The target was the addiction module HigA family antidote from Pseudomonadota.

Target sequence: MRNTKRRPVTVGEMLVTEFLEPMNIEISELAEAMGVHRNTLSRIAHDKGTLTAPMAIKLAAALGNTPEFWLNIQHAVELWDVRHRAYEQEAKNVRRVKPHELPLKQA

Starting antibody Fv, with heavy (HC) and light (LC) chains each numbered sequentially: VH: QVQLVQSGAEVKKPGASVKVSCKASGYTFTNYAINWMRQAPGQGLEWMGWIDPKDGDTTYADKFQGRVTFTLDTSISTAYMELSRLRSDDTAVYYCARVLGKRNPGLLSKWGQGTLVTVSS VL: DVVMTQSPLSLPVTLGQPASISCRSSQSLLDSAGFNWLHWYLQKPGQSPQLLIYLVSMKMWGVPDRFSGSGSGTDFTLKISRVEAEDVGVYYCMQSLQEPFTFGQGTKLEIK

Co-folded model of the target and the binder:
């Protein structure tokens, strides 16, 4: 079984494989274009940091796509990671809350 | 530019073998798996398997097990597919494709131009 | 093997009109993490296939907003809200949940 090979593409993988490598652009060059520190972008490219909405806006502007493209990729991986690990077991122990019953108002 | 350039068209007789090459450029060859597909004339796509250049790990579709071999020459960033004991129904365009990301063998973002292999008596 | 069945196989569409392509799998494509490993490829005339949409609805960069994917389990749909001339080609659904990975038969989209 190859479960790690079924993990959704990460933000870092998408950025490197479909943008940086094909465009022959270094992380430092993209960071300069975005007006961000190289280290911040490097962490995103290596899947070591969370892509924030402000950062997604900058990344999309620099690369000519949308912030939603990047944020949707991150969301898919985060959900996969949680569901693949035992975090779904923790939700099994969470009680669903119910609305309080209201008294019948009138006849 | 990421490119996968395949070898030229081939005409073979039944019973022969064919070896199709797929030369990669514009990326680090050993980081991404290569899948092989084929498409018979006027037909749909058929997955043949994949090879990981990092360690040579391979998977062959059961239909081709025993007739197909995937190999690599990492020194020239080239993948090879060899199909033996050819039959007329092996006539097809053969494609190599690189995965999207490093670990998603069914997500094929870059494809070679295809290699027509014709098997006729 | 997981059998992928597309309909229609031939889809003539008037320019500017919507198009819808159905893909049905013989087994559920839903993994234990809640993701469906169903993808769409487009093969334009004389070209190699290109990945259009992965994981049902995740559009590749450069794919126009008029394309959308939906579905779950065994039933999936690709929609084009307003067909343009550049959309002509053969659309394939493809599953990668189980090896061998399998494609649908293809849907040839043509402009009337």

Nothing was measured in a laboratory, and every structure and effect described here was a computational prediction.

Round 1 introduced HC R103F/N104L, and the modelled interface deteriorated sharply. In the starting CDR-H3 loop, HC Arg103 only grazed target Thr4, Lys5 and Arg6, while HC Asn104 hydrogen-bonded to the backbone of target Arg7. The variant could not be placed reliably on the target, so its contacts were unknown. Hydrophobic side chains may have been a poor match for this polar, positively charged segment. The starting design remained the incumbent.

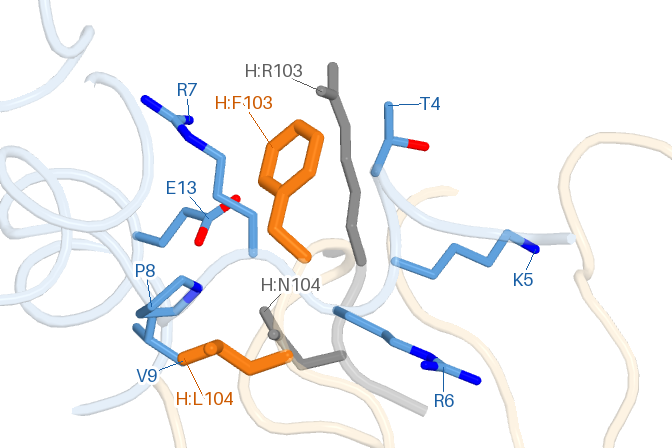
HC R103F/N104L is laid onto the earlier pose beside target Thr4 to Val9, with old side chains in gray, new ones in orange and target residues in blue. The close-ups each come from a single predicted structure, whose polar contacts are dashed; the discussion ignores those that don't recur across predictions.

In round 2, HC T59W/N104M had a strongly negative predicted effect. Both mutations replaced hydrogen-bonding residues, since HC Thr59 in CDR-H2 had bonded to target Arg2 and HC Asn104 to the target backbone. Again no dependable arrangement of the complex emerged. Exchanging small polar groups for larger nonpolar ones was a plausible cause, although the blame could not be divided between them.

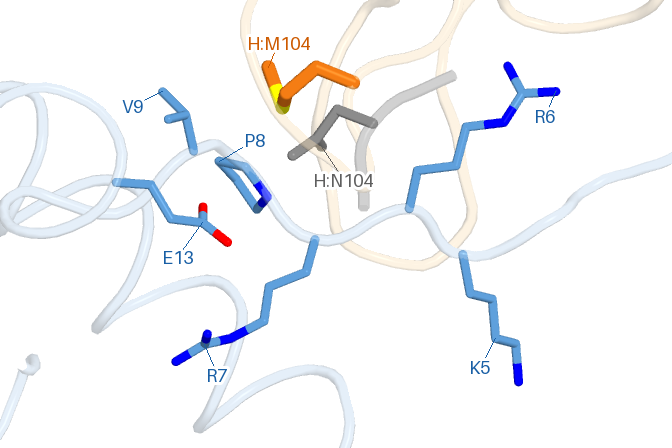
HC N104M is shown with target Lys5 to Val9 and Glu13.

With HC R103D alone, in round 3, the modelled interface improved. Where the arginine had made only glancing contact, HC Asp103 rested against target Lys5 and formed a main-chain hydrogen bond with the backbone of target Arg7. HC Leu107 and LC Tyr54 also gained contact with target Val9, although HC Asn104 lost its bond to target Arg7. An arginine facing the target's Lys5, Arg6 and Arg7 would be repelled, so reversing the charge probably let the loop settle closer. This variant became the incumbent.

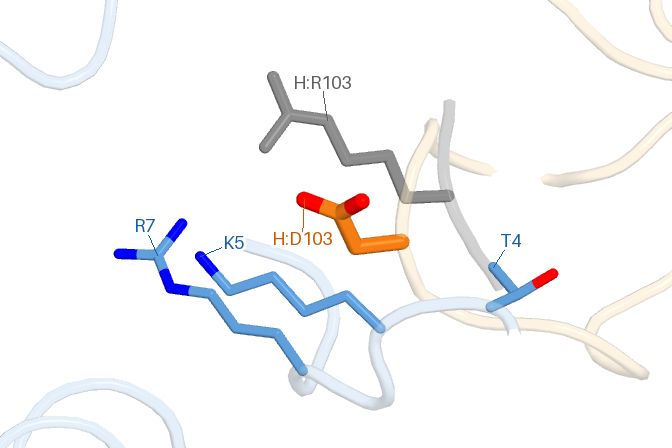
HC R103D is shown beside target Thr4, Lys5 and Arg7.

Round 4 brought LC F35M/S96V, whose predicted effect was positive. In CDR-L1, LC Phe35 had touched target Pro8, Ala76, Leu79 and Trp80, whereas methionine kept only Trp80. In CDR-L3, LC Val96 retained the serine's hydrogen bond to target Arg6, which came from the binder's backbone and needed no particular side chain. Nearby, LC Ala33 gained contact with target His84 and lost a backbone hydrogen bond to target Arg83. These contacts did not readily explain the gain. Both mutations were carried forward.

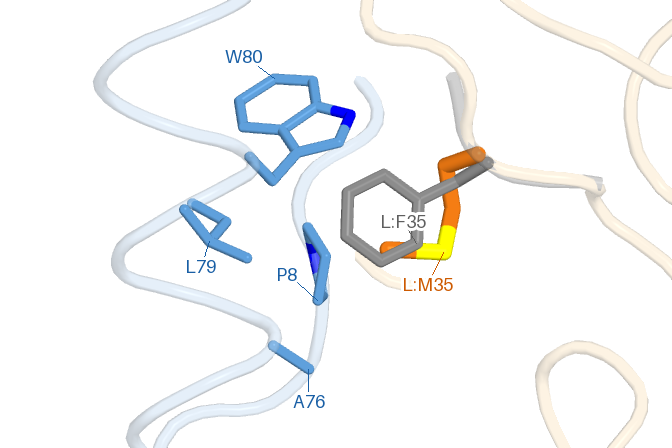
LC F35M is shown among target Pro8, Ala76, Leu79 and Trp80.

HC G101S/D103R, in round 5, made the modelled interface deteriorate severely. HC Gly101 had lain at the edge of target Val9 and Glu13, and HC Asp103 had engaged target Lys5 and Arg7, but the variant had no trustworthy placement. Restoring arginine presumably restored the repulsion. Because the starting design had found a pose despite that arginine, the loss of glycine's flexibility may also have contributed.

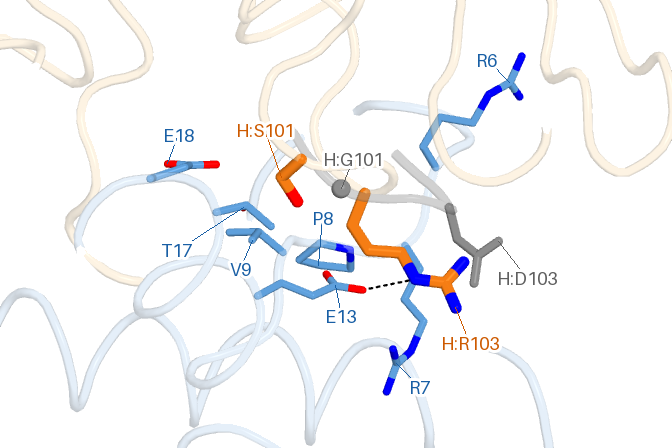
HC G101S/D103R is shown with target Arg6 to Val9, Glu13, Thr17 and Glu18.

Round 6 combined HC Y32R with LC G34E, and the modelled interface improved. HC Tyr32 in CDR-H1 had lain against target Thr17 and hydrogen-bonded to target Glu21. Arginine kept the Thr17 contact, added a hydrogen bond to it and formed a salt bridge with Glu21. In CDR-L1, where LC Gly34 had had no lasting partner, glutamate formed a salt bridge with target Arg83. Each mutation thus answered a target charge with its opposite, and either or both could have produced the gain. The pair joined the incumbent.

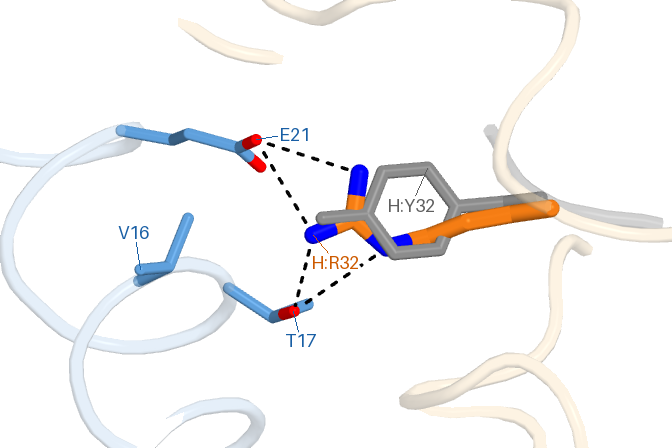
HC Y32R is shown next to target Val16, Thr17 and Glu21.

The reversion LC M35F, in round 7, left the modelled interface essentially unchanged. Phenylalanine again reached target Pro8, Ala76 and Leu79 in addition to the Trp80 that methionine touched, but the broader contact brought no benefit. This hinted that LC S96V had mattered more in round 4, although that mutation was never tested alone. The incumbent kept its methionine.

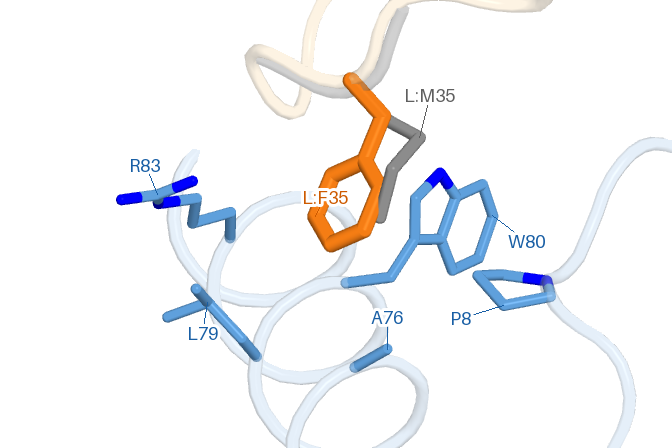
LC M35F is shown with target Pro8, Ala76, Leu79, Trp80 and Arg83.

For HC N104D in round 8, the predicted effect was neutral. In the incumbent, HC Asn104 lay against target Val9 and hydrogen-bonded to its backbone, whereas aspartate merely brushed target Lys5 and Arg7. Elsewhere, LC Trp37 gained contact with target Trp80 and LC Phe101 with target Arg6, while HC Pro105 left target Thr4. The new contacts, or attraction to the basic segment, may have offset the lost bond. The mutation was not retained.

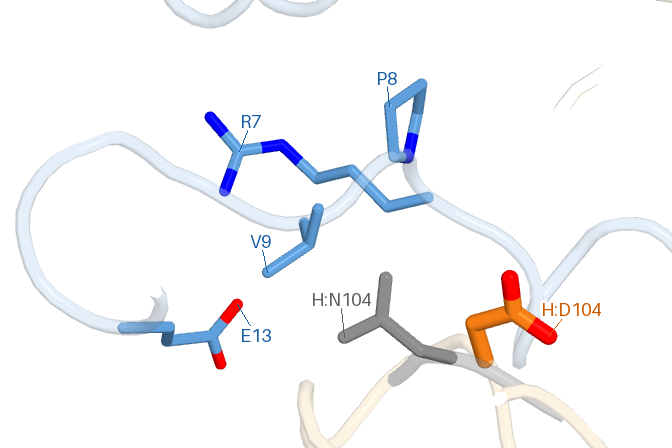
HC N104D is shown near target Arg7, Pro8, Val9 and Glu13.

Round 9 tested LC L97I, and the modelled interface held steady. Leucine and isoleucine at this CDR-L3 position both hydrogen-bonded to target Arg6 through the binder's main chain, an interaction likely to be indifferent to so conservative an exchange. The incumbent stood.

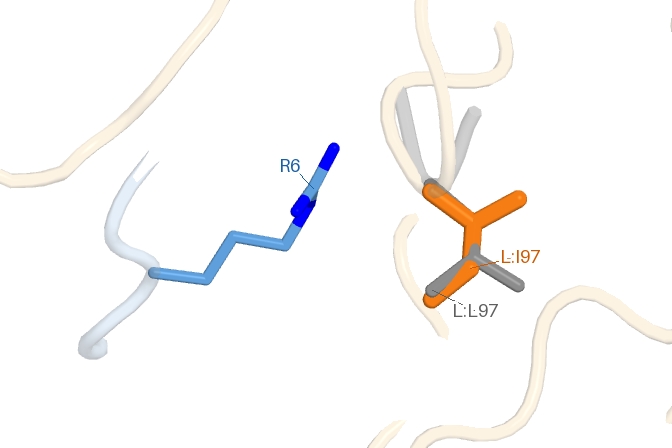
LC L97I is shown beside target Arg6.

In round 10, HC S109Y with LC L55A had a large negative predicted effect. HC Ser109 in CDR-H3 had hydrogen-bonded to target Glu18, but tyrosine only pressed against it. In CDR-L2, shortening LC Leu55 to alanine removed its nonpolar contact with target Pro8. Target Glu21 also lost its contacts with HC Val2 and Tyr27 and its salt bridge with HC Arg32, and gains such as a bridge from HC Arg98 to target Glu18 did not compensate. The bulky ring may have displaced the neighbouring heavy-chain residues, though the missing leucine could have been just as important.

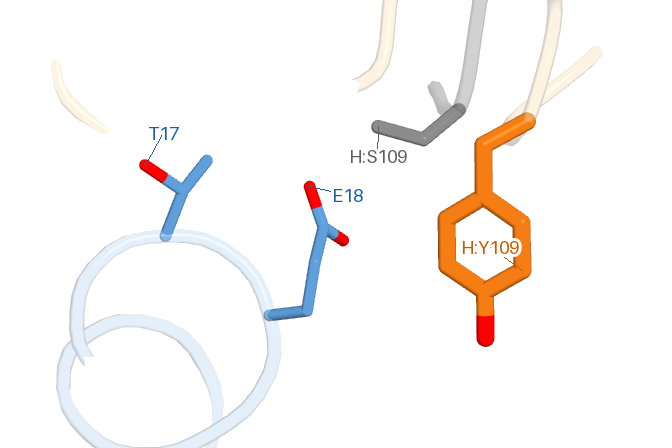
HC S109Y is shown with target Thr17 and Glu18.

HC G101L and LC W61K came together in round 11, and the modelled interface deteriorated greatly. The framework residue LC Trp61 had nestled against target Phe19, Asn65 and Phe69. Lysine reached target Glu18 and both phenylalanines, but a slender charged chain was probably a poor substitute for an indole on this aromatic patch. HC Leu101 made firmer contact with target Glu13 than glycine had, while target Thr17 lost its hydrogen bond from HC Arg32 and its contact with HC Leu100. Either mutation could have been responsible.

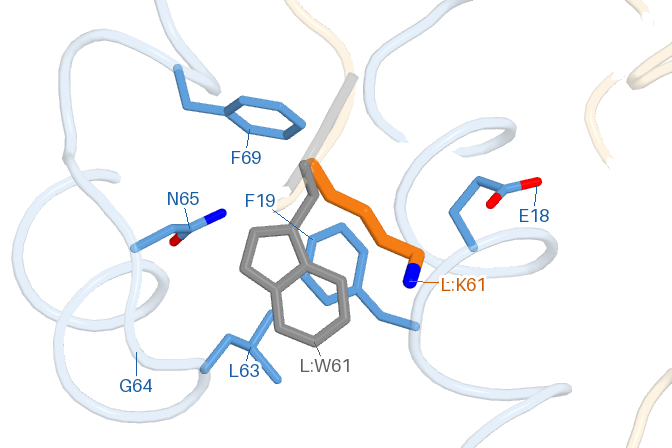
LC W61K is shown among target Glu18, Phe19, Asn65 and Phe69.

The predicted effect of LC A33H/M35W, in round 12, was negative. LC His33 kept the alanine's contacts with target Trp80, Arg83 and His84 and added a hydrogen bond to His84, while LC Trp35 spread from target Trp80 onto Pro8, Ala76 and Leu79. However, LC Asp31 lost its hydrogen bond to target Trp80, and LC Trp37 and Tyr54 parted from target Pro8 and Val9, respectively. The larger rings appeared to win their own contacts at their neighbours' expense.

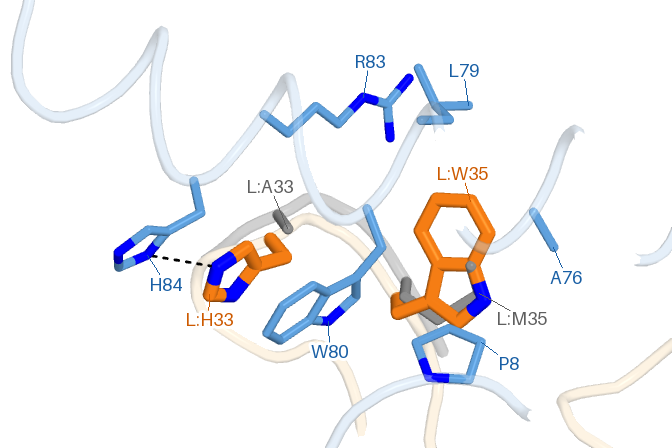
LC A33H/M35W is shown with target Pro8, Ala76, Leu79, Trp80, Arg83 and His84.

Round 13 paired HC D103S with LC D31K, and the modelled interface deteriorated markedly. HC Ser103 preserved the main-chain bond with target Arg7 but gave up the aspartate's charge and its contact with target Lys5. In CDR-L1, LC Asp31 had hydrogen-bonded to target Trp80, whereas lysine, which cannot accept a bond from an indole, found no stable partner. Both mutations also made the binder more positive, which probably suited the basic parts of the site poorly.

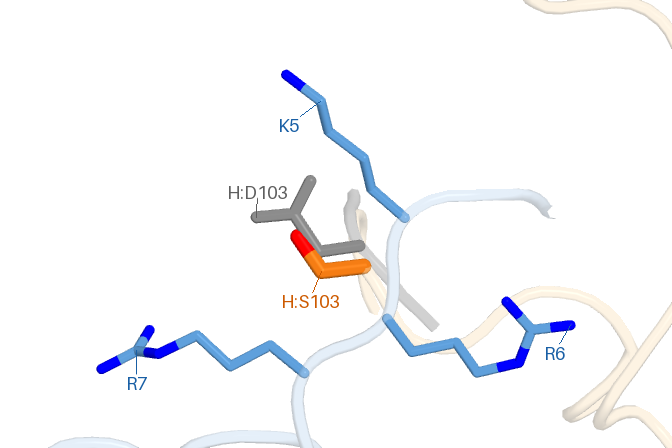
HC D103S is shown beside target Lys5, Arg6 and Arg7.

For LC Y54R/M58E in round 14, the predicted effect was strongly negative. In the incumbent's CDR-L2, LC Tyr54 covered target Val9 and Met14, and LC Met58 lay against target Asn72 and Ile73. The variant yielded no credible complex. A likely reason was the cost of stripping water from charged groups to set them on a largely nonpolar surface.

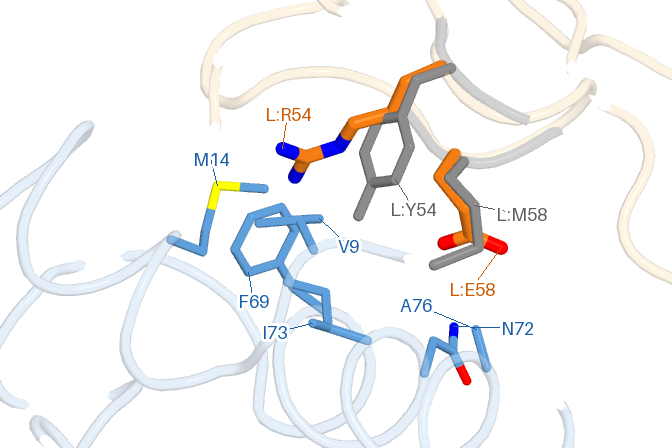
LC Y54R/M58E is laid onto the earlier pose near target Val9, Met14, Asn72 and Ile73.

Round 15 made the single mutation LC M58V, and the modelled interface deteriorated steeply. Valine maintained neither of the methionine's contacts with target Asn72 and Ile73, and a new salt bridge between HC Asp57 and target Arg2 did not make up the difference. Since valine is also hydrophobic, the position appeared to need the reach of a long, flexible side chain.

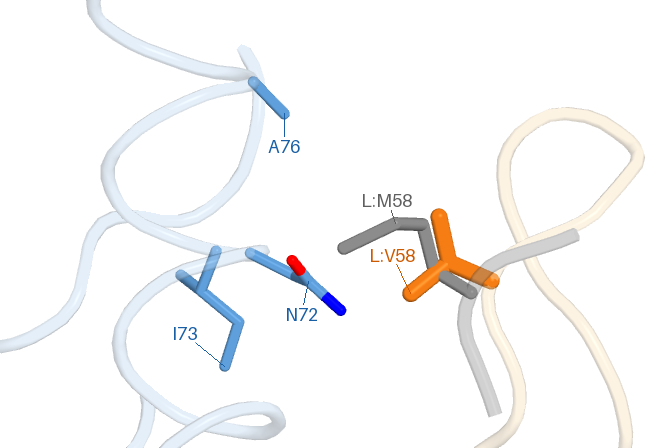
LC M58V is shown with target Asn72, Ile73 and Ala76.

LC E34F/Y54W, in round 16, had a negative predicted effect. LC Phe34 touched target Arg83 and Tyr87 but could not reproduce the glutamate's salt bridge with Arg83. LC Trp54 kept the tyrosine's contacts with target Val9 and Met14 and extended to target Ile73. The added packing may have been worth less than the lost charge pair, although a cost from the larger ring could not be excluded.

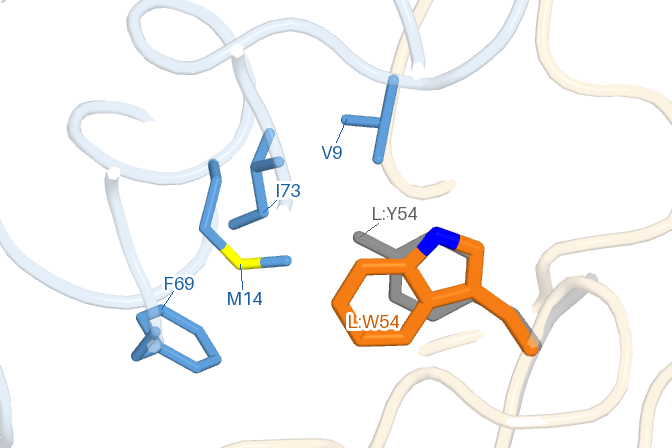
LC Y54W is shown among target Val9, Met14, Phe69 and Ile73.

With HC D57E/N104L in round 17, the modelled interface deteriorated. Lengthening HC Asp57 in CDR-H2 shifted its contact from target Met1 to Arg2. HC Leu104 lay against target Arg7 without the asparagine's hydrogen bond to the backbone of target Val9, and target Thr4 lost its contacts with HC Pro105 and LC Glu99. As in rounds 1 and 2, a hydrophobic residue at HC position 104 accompanied a decline. This suggested a preference for polarity, though a second mutation was present each time.

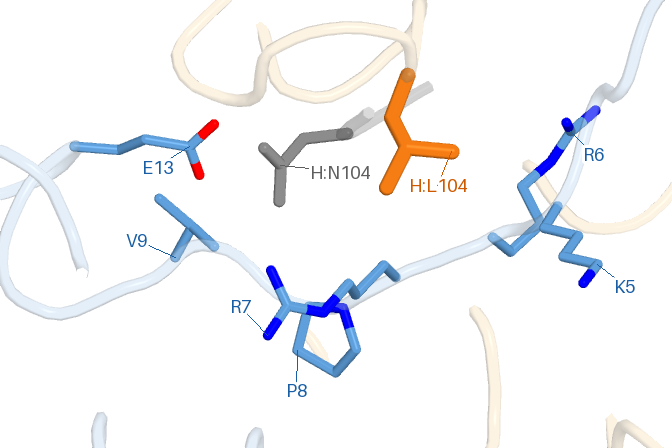
HC N104L is shown alongside target Lys5 to Val9 and Glu13.

Round 18 joined HC S109E to LC Y54G, with a severely negative predicted effect. HC Ser109 had bonded to target Glu18 and LC Tyr54 had covered target Val9 and Met14, but the variant's position was too uncertain for contacts to be assigned. Glutamate would have faced a like charge, and glycine would have left the nonpolar patch uncovered, so both were plausible causes.

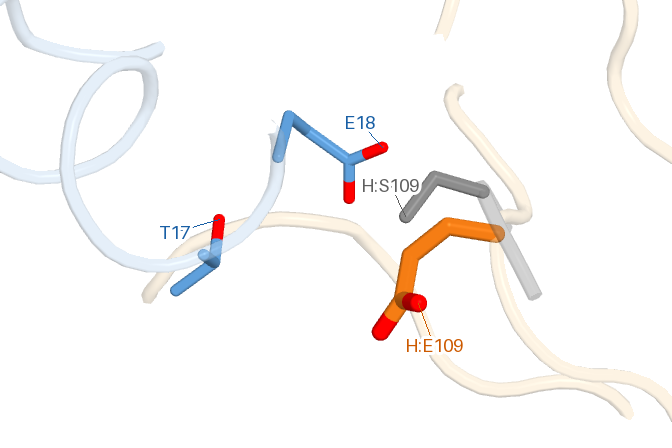
HC S109E is shown next to target Thr17 and Glu18.

The best design of the series was the incumbent from round 6. It carried HC Y32R/R103D and LC G34E/F35M/S96V, and its interface was confidently predicted and greatly improved over that of the starting design.

Final sequence: VH: QVQLVQSGAEVKKPGASVKVSCKASGYTFTNRAINWMRQAPGQGLEWMGWIDPKDGDTTYADKFQGRVTFTLDTSISTAYMELSRLRSDDTAVYYCARVLGKDNPGLLSKWGQGTLVTVSS VL: DVVMTQSPLSLPVTLGQPASISCRSSQSLLDSAEMNWLHWYLQKPGQSPQLLIYLVSMKMWGVPDRFSGSGSGTDFTLKISRVEAEDVGVYYCMQVLQEPFTFGQGTKLEIK

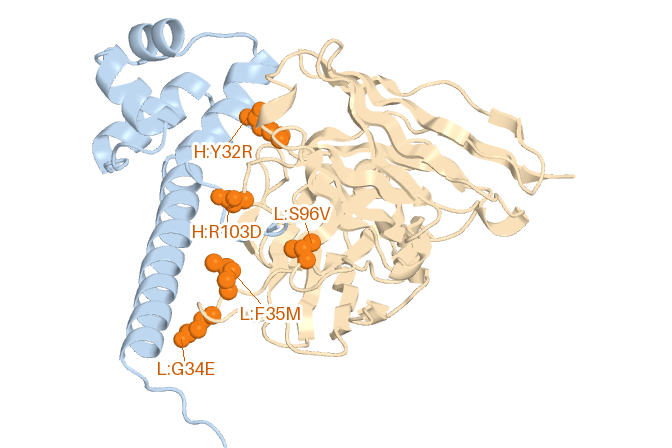
The whole final complex is shown with the target in pale blue, the binder in pale orange and the side chains that differ from the start as orange spheres.

The predictions favored a binder that matched this target's charges region by region. Along the basic stretch from target Lys5 to Arg7, the best-supported choice was aspartate at HC 103, with a small polar residue, asparagine or aspartate, at HC 104. The acidic helix was met by HC Arg32 and Arg98 at target Glu21 and by the small hydroxyl of HC Ser109 at target Glu18. On another helix, LC Glu34 paired with target Arg83 and LC Asp31 bonded to target Trp80. The benefit of HC Arg32 and LC Glu34 was established only for the two together.

Between these polar anchors, the predictions favored nonpolar side chains long enough to reach the target, most clearly LC Met58 against target Asn72 and Ile73. Paired mutations also pointed to LC Tyr54 on target Val9 and Met14, LC Leu55 on target Pro8 and LC Trp61 on target Phe19 and Phe69, while HC Leu100 made broad contact but was never varied. LC 35 accepted methionine or phenylalanine, and LC 97 leucine or isoleucine. The modelled results argued against placing like charges face to face, charging or shortening the nonpolar anchors, and adding bulk at the expense of existing hydrogen bonds and salt bridges.